Side-chain swaps in a minibinder against a ribonuclease P protein

The binder covers an exposed β-strand and the neighbouring arginine-rich helices and loops of its target, the protein component of Brachybacterium ribonuclease P. The structures and binding effects here, however plausible, are computed rather than measured.

Target sequence: MNWSRHRLHTAQQFRTASRRGVRAARSHVVAHLVLRTEGPQEARVGFVVSTKVGNSVIRHRVTRRLREITRAHLAEIPESSDLVLRTLPGIQDVPFAELEEQVVGALSSARRKLERRGARSSSEGSSAAASAPAPGPRA

Starting 80-residue binder: MSLEEIDEALKKLEKRLKFDLKFGLYFDAADGDFEQLELSKNATEEDAEELASFLRSLGIKRFYIYKEGDIWYLNYYLNQ

Co-folded model of the target and the binder:
Amino acid sequence: MNWSRHRLHTAQQFRTASRRGVRAARSHVVAHLVLRTEGPQEARVGFVVSTKVGNSVIRHRVTRRLREITRAHLAEIPESSDLVLRTLPGIQDVPFAELEEQVVGALSSARRKLERRGARSSSEGSSAAASAPAPGPRA
Amino acid sequence: MSLEEIDEALKKLEKRLKFDLKFGLYFDAADGDFEQLELSKNATEEDAEELASFLRSLGIKRFYIYKEGDIWYLNYYLNQ
């Protein structure tokens, strides 16, 4: 699998997902999920790790674990979507199996919210703008 | 300069340069990993420029300063 095609590229992409995406959280992770209107059909994933999680070594380890999980569950991420996974403090001590459950659960909840947004948009035809700074608020 | 060396330098200047490292964020981005620093609520653009100047003295070459709401942010890129 060519993972590079499934990575978020720019600060603006992270900001867009955080501001306009749906949000779903678990104990140690927050998912932001947004549909793209243009661009490739591949799902893209980005990771945001708070300094509260630990030093650079710890933050890279957490990023690697999240990457492994999203690779394994890539088919569960909608086509033409950007997913941002943001860390909450304590994530560095979560066992891999529990972390996987949290990521999958947050993604599942985000997908359901995205589907509800799509159904409401069909009936209303309007949108609301978020004003939160990107990349995302404090965890 | 290594990420750890930058982290250490920033810890020493946290109060003086009007940012709080506990609000820092690391972004895994394909076009270049970057970290975002959030300046204190009362910080000005000049404060953000001073922080950028300090990071430049450490060898950081690529920055992006922006304001969102009432808060200034500085993104600095780890791969130069």

The binder's first strand pairs with the target's, Tyr26 and Asp28 making backbone hydrogen bonds to target Val49 and Phe47. Around this pairing, nonpolar side chains meet and the binder's acidic residues reach toward target arginines.

Trial 1 swaps phenylalanine 23 to tyrosine and phenylalanine 27 to leucine, and my read is a large loss in predicted affinity. Binder Phe23 only grazes target Thr51 and Lys52, whereas Phe27 rests against Phe14 and Val48. Losing the latter ring may be the cause, but the swaps come together and the variant cannot be placed reliably.

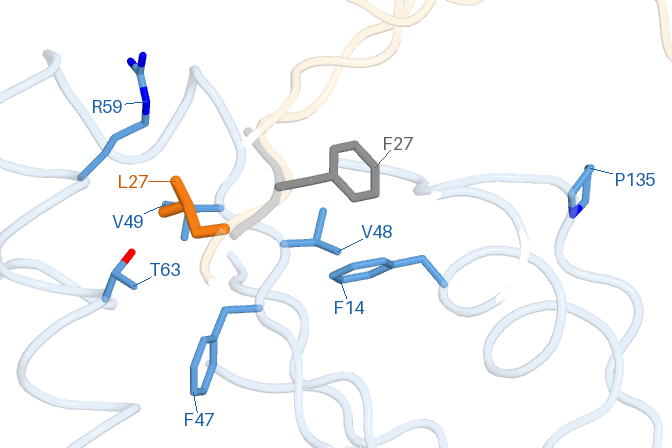
Phenylalanine 27 to leucine, with the old side chain gray, the new one orange and target residues, including Phe14 and Val48, blue. Here and below, any dashes link polar atoms that lie close in one sampled model; some don't hold up in repeat predictions, and the text doesn't count them.

Carrying phenylalanine 23 to valine and alanine 29 to isoleucine, the trial 2 binder is predicted to bind far more weakly than the running best. Binder Ala29 lies against target Phe14, its backbone hydrogen bonded to Arg7. Isoleucine might crowd this loop, though no dependable pose emerges and the valine could also matter.

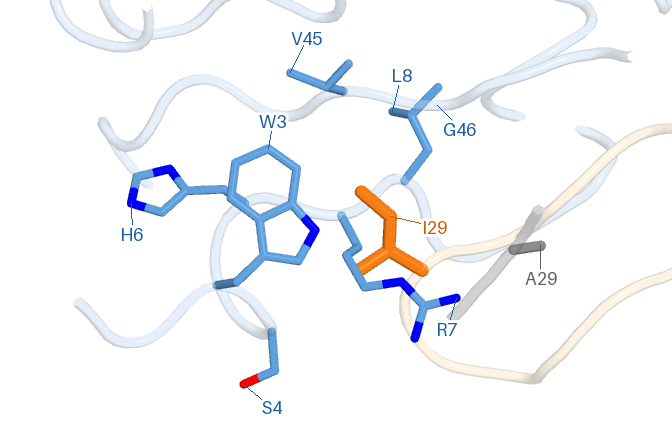
Alanine 29 to isoleucine, overlaid on the earlier pose near target Arg7, Leu8 and Gly46.

Trial 3 alters tyrosine 64 to glutamate. The modelled grip tightens, making this the running best. On the binder's third strand, tyrosine brushes target Arg15, and glutamate merely brushes Ala11. An acid may suit this basic surface generally, but the direct contacts don't explain the gain.

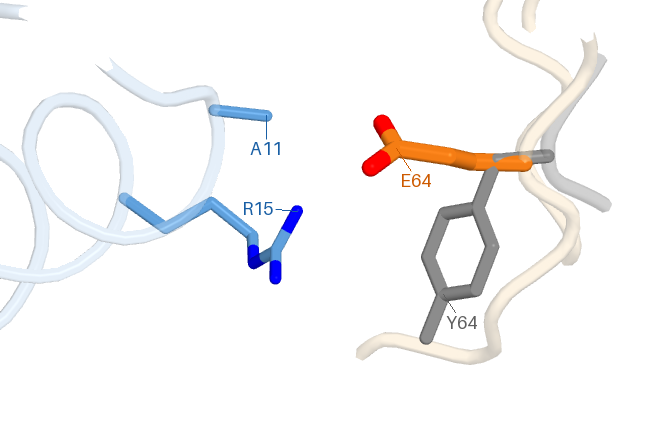
Tyrosine 64 to glutamate, with target Ala11 and Arg15.

With leucine 25 to alanine and aspartate 33 to isoleucine applied in trial 4, expected binding falls sharply. Binder Leu25, on the first strand, covers target Val48 and Ser50, while loop residue Asp33 now only skims Arg7. The variant has no trustworthy placement; lost packing, lost charge or both could be responsible.

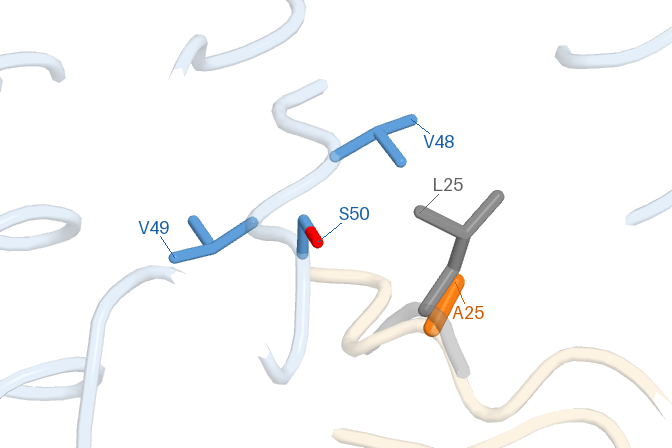
Leucine 25 to alanine, beside target Val48, Val49 and Ser50.

For trial 5, phenylalanine 34 to arginine, I read the prediction as a large loss in affinity. The ring, on the binder's second strand, sits against target Ala11, and with arginine the binder finds no convincing pose. Plausibly a positive charge is a poor substitute at a nonpolar contact on so basic a protein.

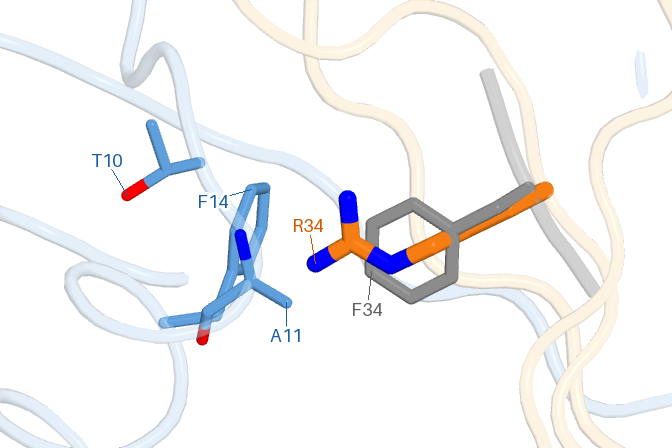
Phenylalanine 34 to arginine, overlaid on the earlier pose near target Thr10, Ala11 and Phe14.

Carrying lysine 22 to threonine, the trial 6 binder forms a weaker computed interaction than the running best. This loop lysine lightly touches target Ser50, Thr51 and Lys52; threonine makes no lasting contact. Binder Leu21 also loses its backbone hydrogen bond to Thr51, and binder Glu35 its salt bridge to Arg59, suggesting an indirect cost.

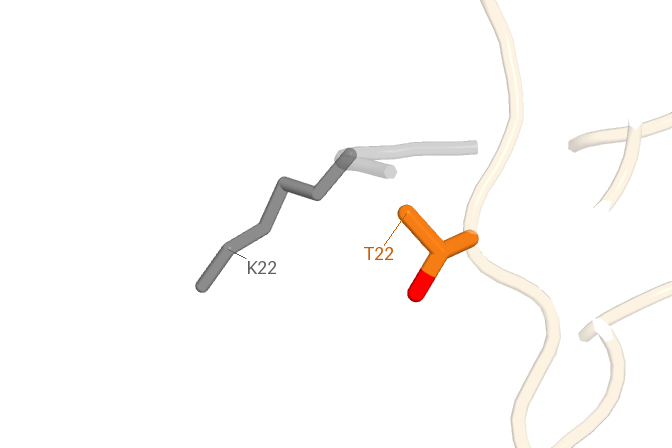
Lysine 22 to threonine, with the old binder overlaid on the new pose and no target residue near enough to draw.

In trial 7 the binder takes phenylalanine 23 to leucine and phenylalanine 27 to tryptophan. Its predicted grip loosens greatly. Binder Phe23 hardly meets target Lys52, so I suspect the larger ring at 27 fits poorly against target Phe14 and Val48. With paired swaps and no reliable pose, that remains a guess.

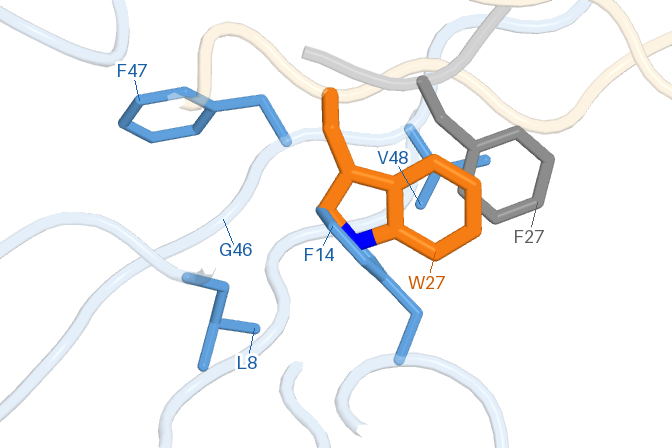
Phenylalanine 27 to tryptophan, overlaid on the earlier pose near target Leu8, Phe14 and Val48.

With lysine 22 to leucine and phenylalanine 34 to tyrosine in trial 8, modelled binding is greatly reduced. The binder gives up a lysine that skirts target Ser50 through Lys52 and adds a hydroxyl to the ring against Ala11. Either could hurt, and the new complex is too uncertain to separate them.

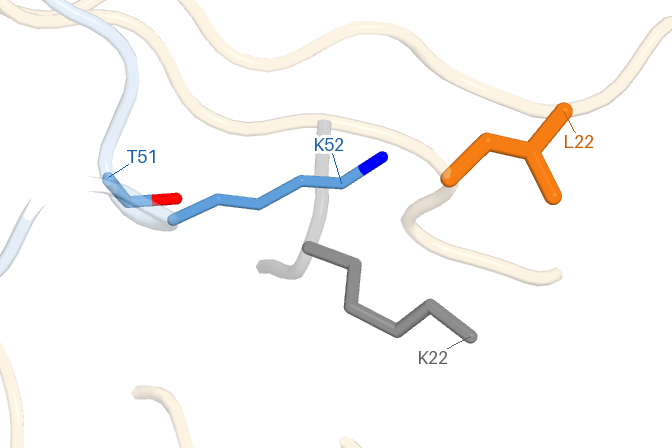
Lysine 22 to leucine, overlaid on the earlier pose near target Thr51 and Lys52.

My read on trial 9, leucine 25 to methionine with phenylalanine 34 to tyrosine, is a steep drop in predicted affinity. Both original side chains provide packing, Leu25 against target Val48 and Ser50 and Phe34 against Ala11, and the variant's placement is unresolved. Tyr34 recurs in poor variants, which is suggestive, but it is not isolated.

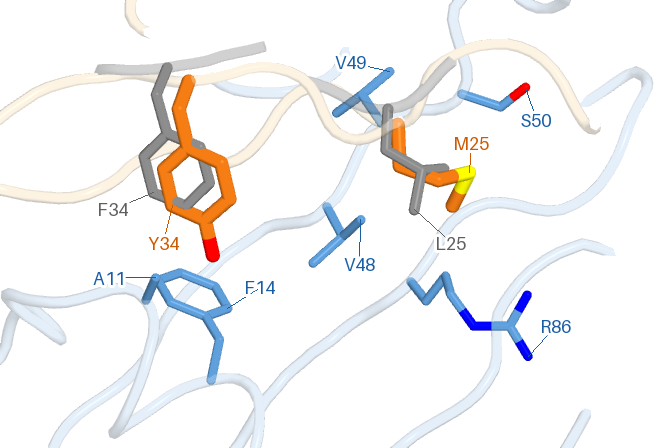
Leucine 25 to methionine and phenylalanine 34 to tyrosine, with target Ala11, Phe14, Val48 and Ser50.

Carrying only phenylalanine 27 to methionine, the trial 10 binder is expected to interact far more weakly than the running best. No credible pose remains, and here the position itself is implicated. Methionine is still hydrophobic, so target Phe14 and Val48 seem to need the phenyl ring's shape, consistent with the leucine and tryptophan variants.

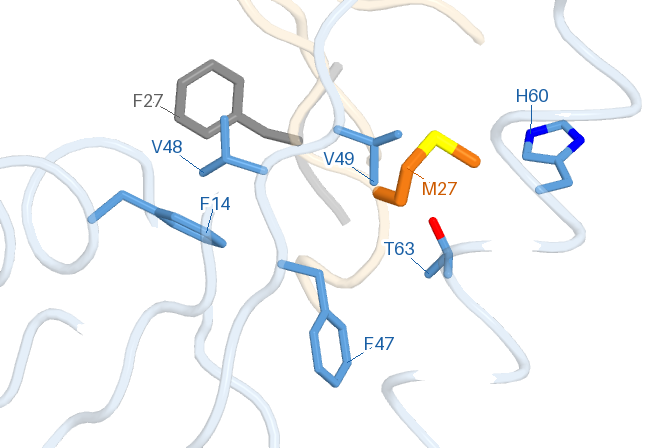
Phenylalanine 27 to methionine, near target Phe14, Phe47 and Val48.

Trial 11 changes glutamate 4 to aspartate and phenylalanine 23 to glutamate. The computed grip tightens, and both swaps join the running best. In the binder's first helix, Glu4 has no steady partner, whereas Asp4 hydrogen bonds to the side chain and backbone of target Ser56. Where Phe23 grazes target Lys52, Glu23 lies along it, forms a salt bridge and hydrogen bonds to Ser50. Either swap could outweigh the loss of binder Leu21's backbone bond to Thr51.

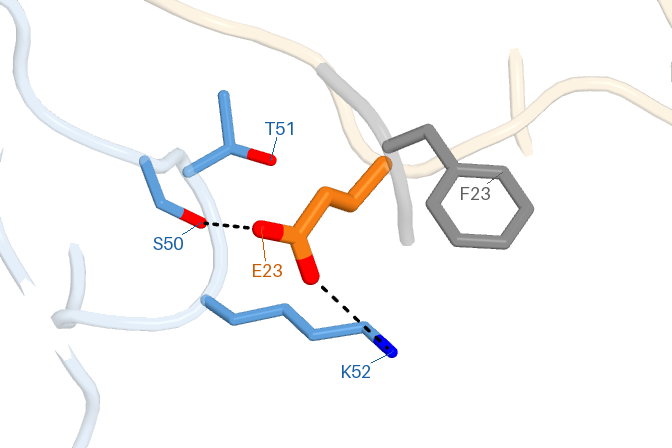
Phenylalanine 23 to glutamate, with target Ser50, Thr51 and Lys52.

With glutamate 23 to methionine applied in trial 12, predicted binding is reduced. The bonds to target Ser50 and Lys52 give way to a faint touch on Thr51. Since binder Asp4 stays, this argues that the carboxylate at 23 contributes on its own account.

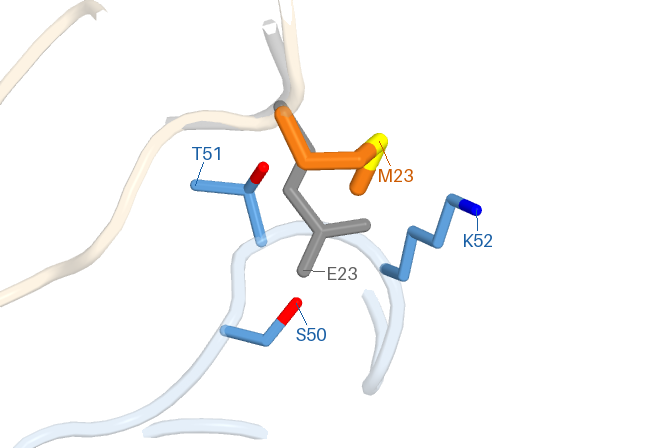
Glutamate 23 to methionine, with target Ser50, Thr51 and Lys52.

I read trial 13, leucine 3 to glutamate, as a gain in modelled affinity, and it becomes the running best. Leucine in the binder's first helix scarcely reaches target Arg59. Glutamate forms a salt bridge with it, hydrogen bonds to His60 and rests on Ser56, apparently a better match for this polar, basic helix.

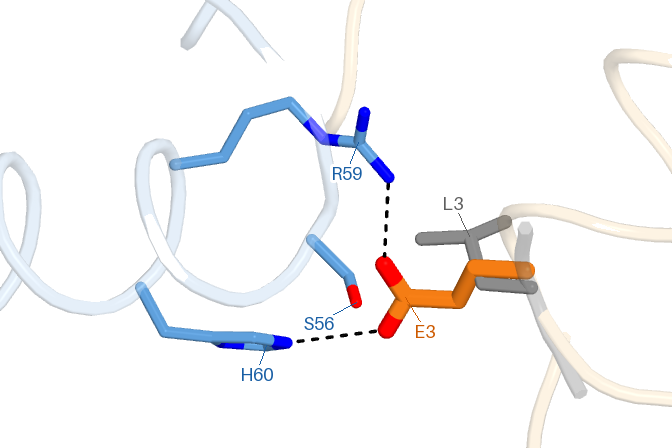
Leucine 3 to glutamate, with target Ser56, Arg59 and His60.

Carrying glutamate 35 to isoleucine, the trial 14 binder roughly matches the running best in predicted strength, and the swap is not kept. By now this second-strand glutamate only brushes target Thr51, and isoleucine only brushes Arg59, so little changes at the interface.

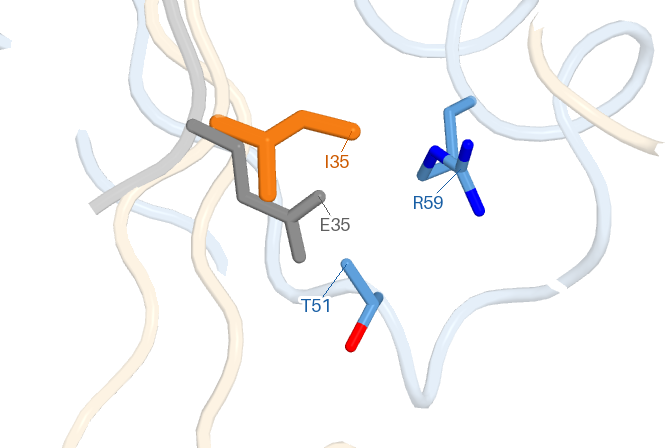
Glutamate 35 to isoleucine, with target Thr51 and Arg59.

Trial 15 alters glutamate 3 to threonine and glycine 32 to leucine. The expected grip loosens. Threonine hydrogen bonds to target Arg59 but lacks the salt bridge and the contacts with Ser56 and His60. Binder position 32 skims target His9 either way, so I suspect position 3, though replacing a loop glycine may also cost something.

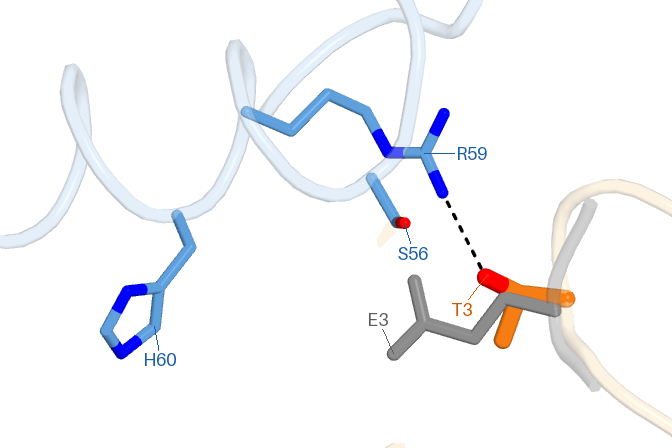
Glutamate 3 to threonine, with target Ser56, Arg59 and His60.

With glutamate 3 to aspartate in trial 16, computed binding weakens. The charge is unchanged, but the shorter side chain only just reaches target Ser56, Arg59 and His60. Binder Glu35 regains its salt bridge to Arg59 without making up the difference, so length appears to matter at position 3.

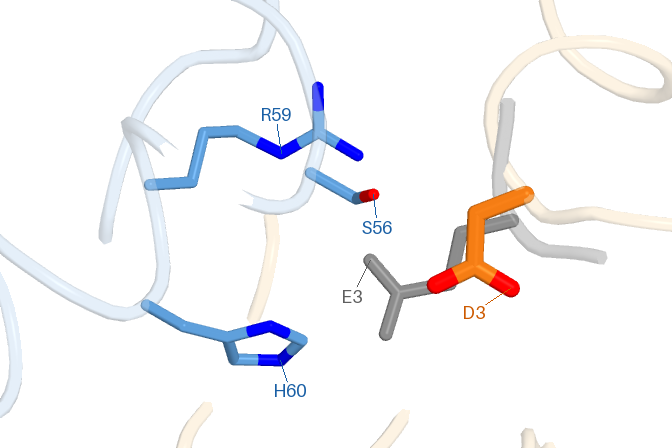
Glutamate 3 to aspartate, with target Ser56, Arg59 and His60.

My read on trial 17, glutamate 68 to phenylalanine, is a large predicted loss of affinity. Either residue, on the binder's third strand, lies against target Arg19, and binder Glu35 even gains a salt bridge to Arg59. The contacts don't explain the drop, though removing an acid beside an arginine may contribute.

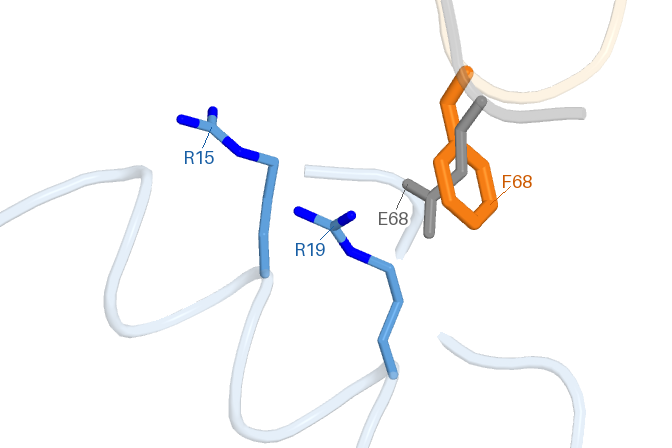
Glutamate 68 to phenylalanine, with target Arg15 and Arg19.

Carrying glutamate 35 to leucine, the trial 18 binder makes a weaker modelled interaction than the running best. Both side chains graze target Thr51. Binder Leu21 and Lys22 gain backbone hydrogen bonds to Thr51, while Glu23 loses its bond to Ser50 and its packing against Lys52. Since isoleucine is tolerated here, a shift in that loop seems a likelier cause than lost charge.

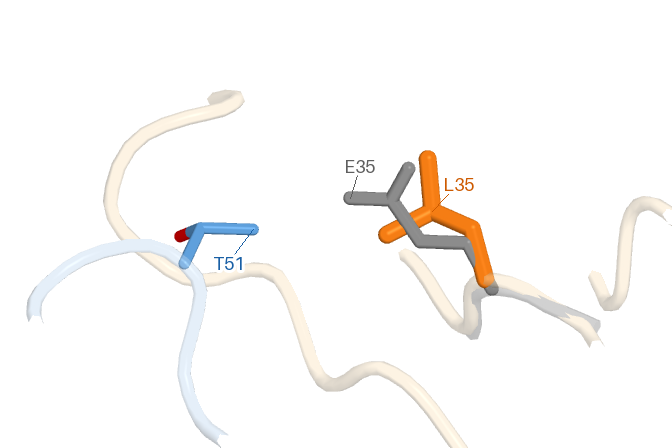
Glutamate 35 to leucine, with target Thr51.

The best design overall comes from trial 13 and combines leucine 3 to glutamate, glutamate 4 to aspartate, phenylalanine 23 to glutamate and tyrosine 64 to glutamate. It is predicted to bind far better than the start, with a confidently modelled interface.

Final sequence: MSEDEIDEALKKLEKRLKFDLKEGLYFDAADGDFEQLELSKNATEEDAEELASFLRSLGIKRFEIYKEGDIWYLNYYLNQ

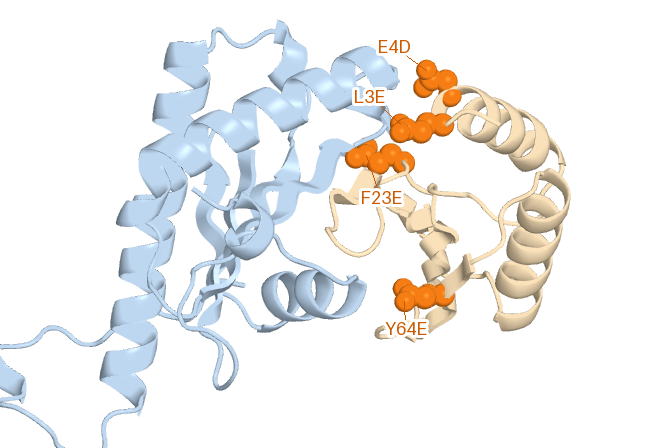
The final complex, with the target pale blue, the binder pale orange and the side chains that differ from the start as orange spheres.

The predictions favor a binder that pairs with the target's strand through the backbone of Gly24, Tyr26 and Asp28 and keeps closely fitted nonpolar side chains alongside. Phenylalanine is preferred at 27, against target Phe14 and Val48, and at 34, against Ala11. Leu25 also looks worth keeping, though it is changed only in paired swaps.

Around that core, they favor acids on the binder: Asp28 facing target Arg7 and Arg67, Glu3, Asp4 and Asp7 around Arg59, Glu23 at Ser50 and Lys52, and, for less evident reasons, Glu64 and Glu68. They disfavor shortening Glu3, making 23 or 68 hydrophobic, replacing Lys22, reshaping the ring at 27 or putting arginine at 34.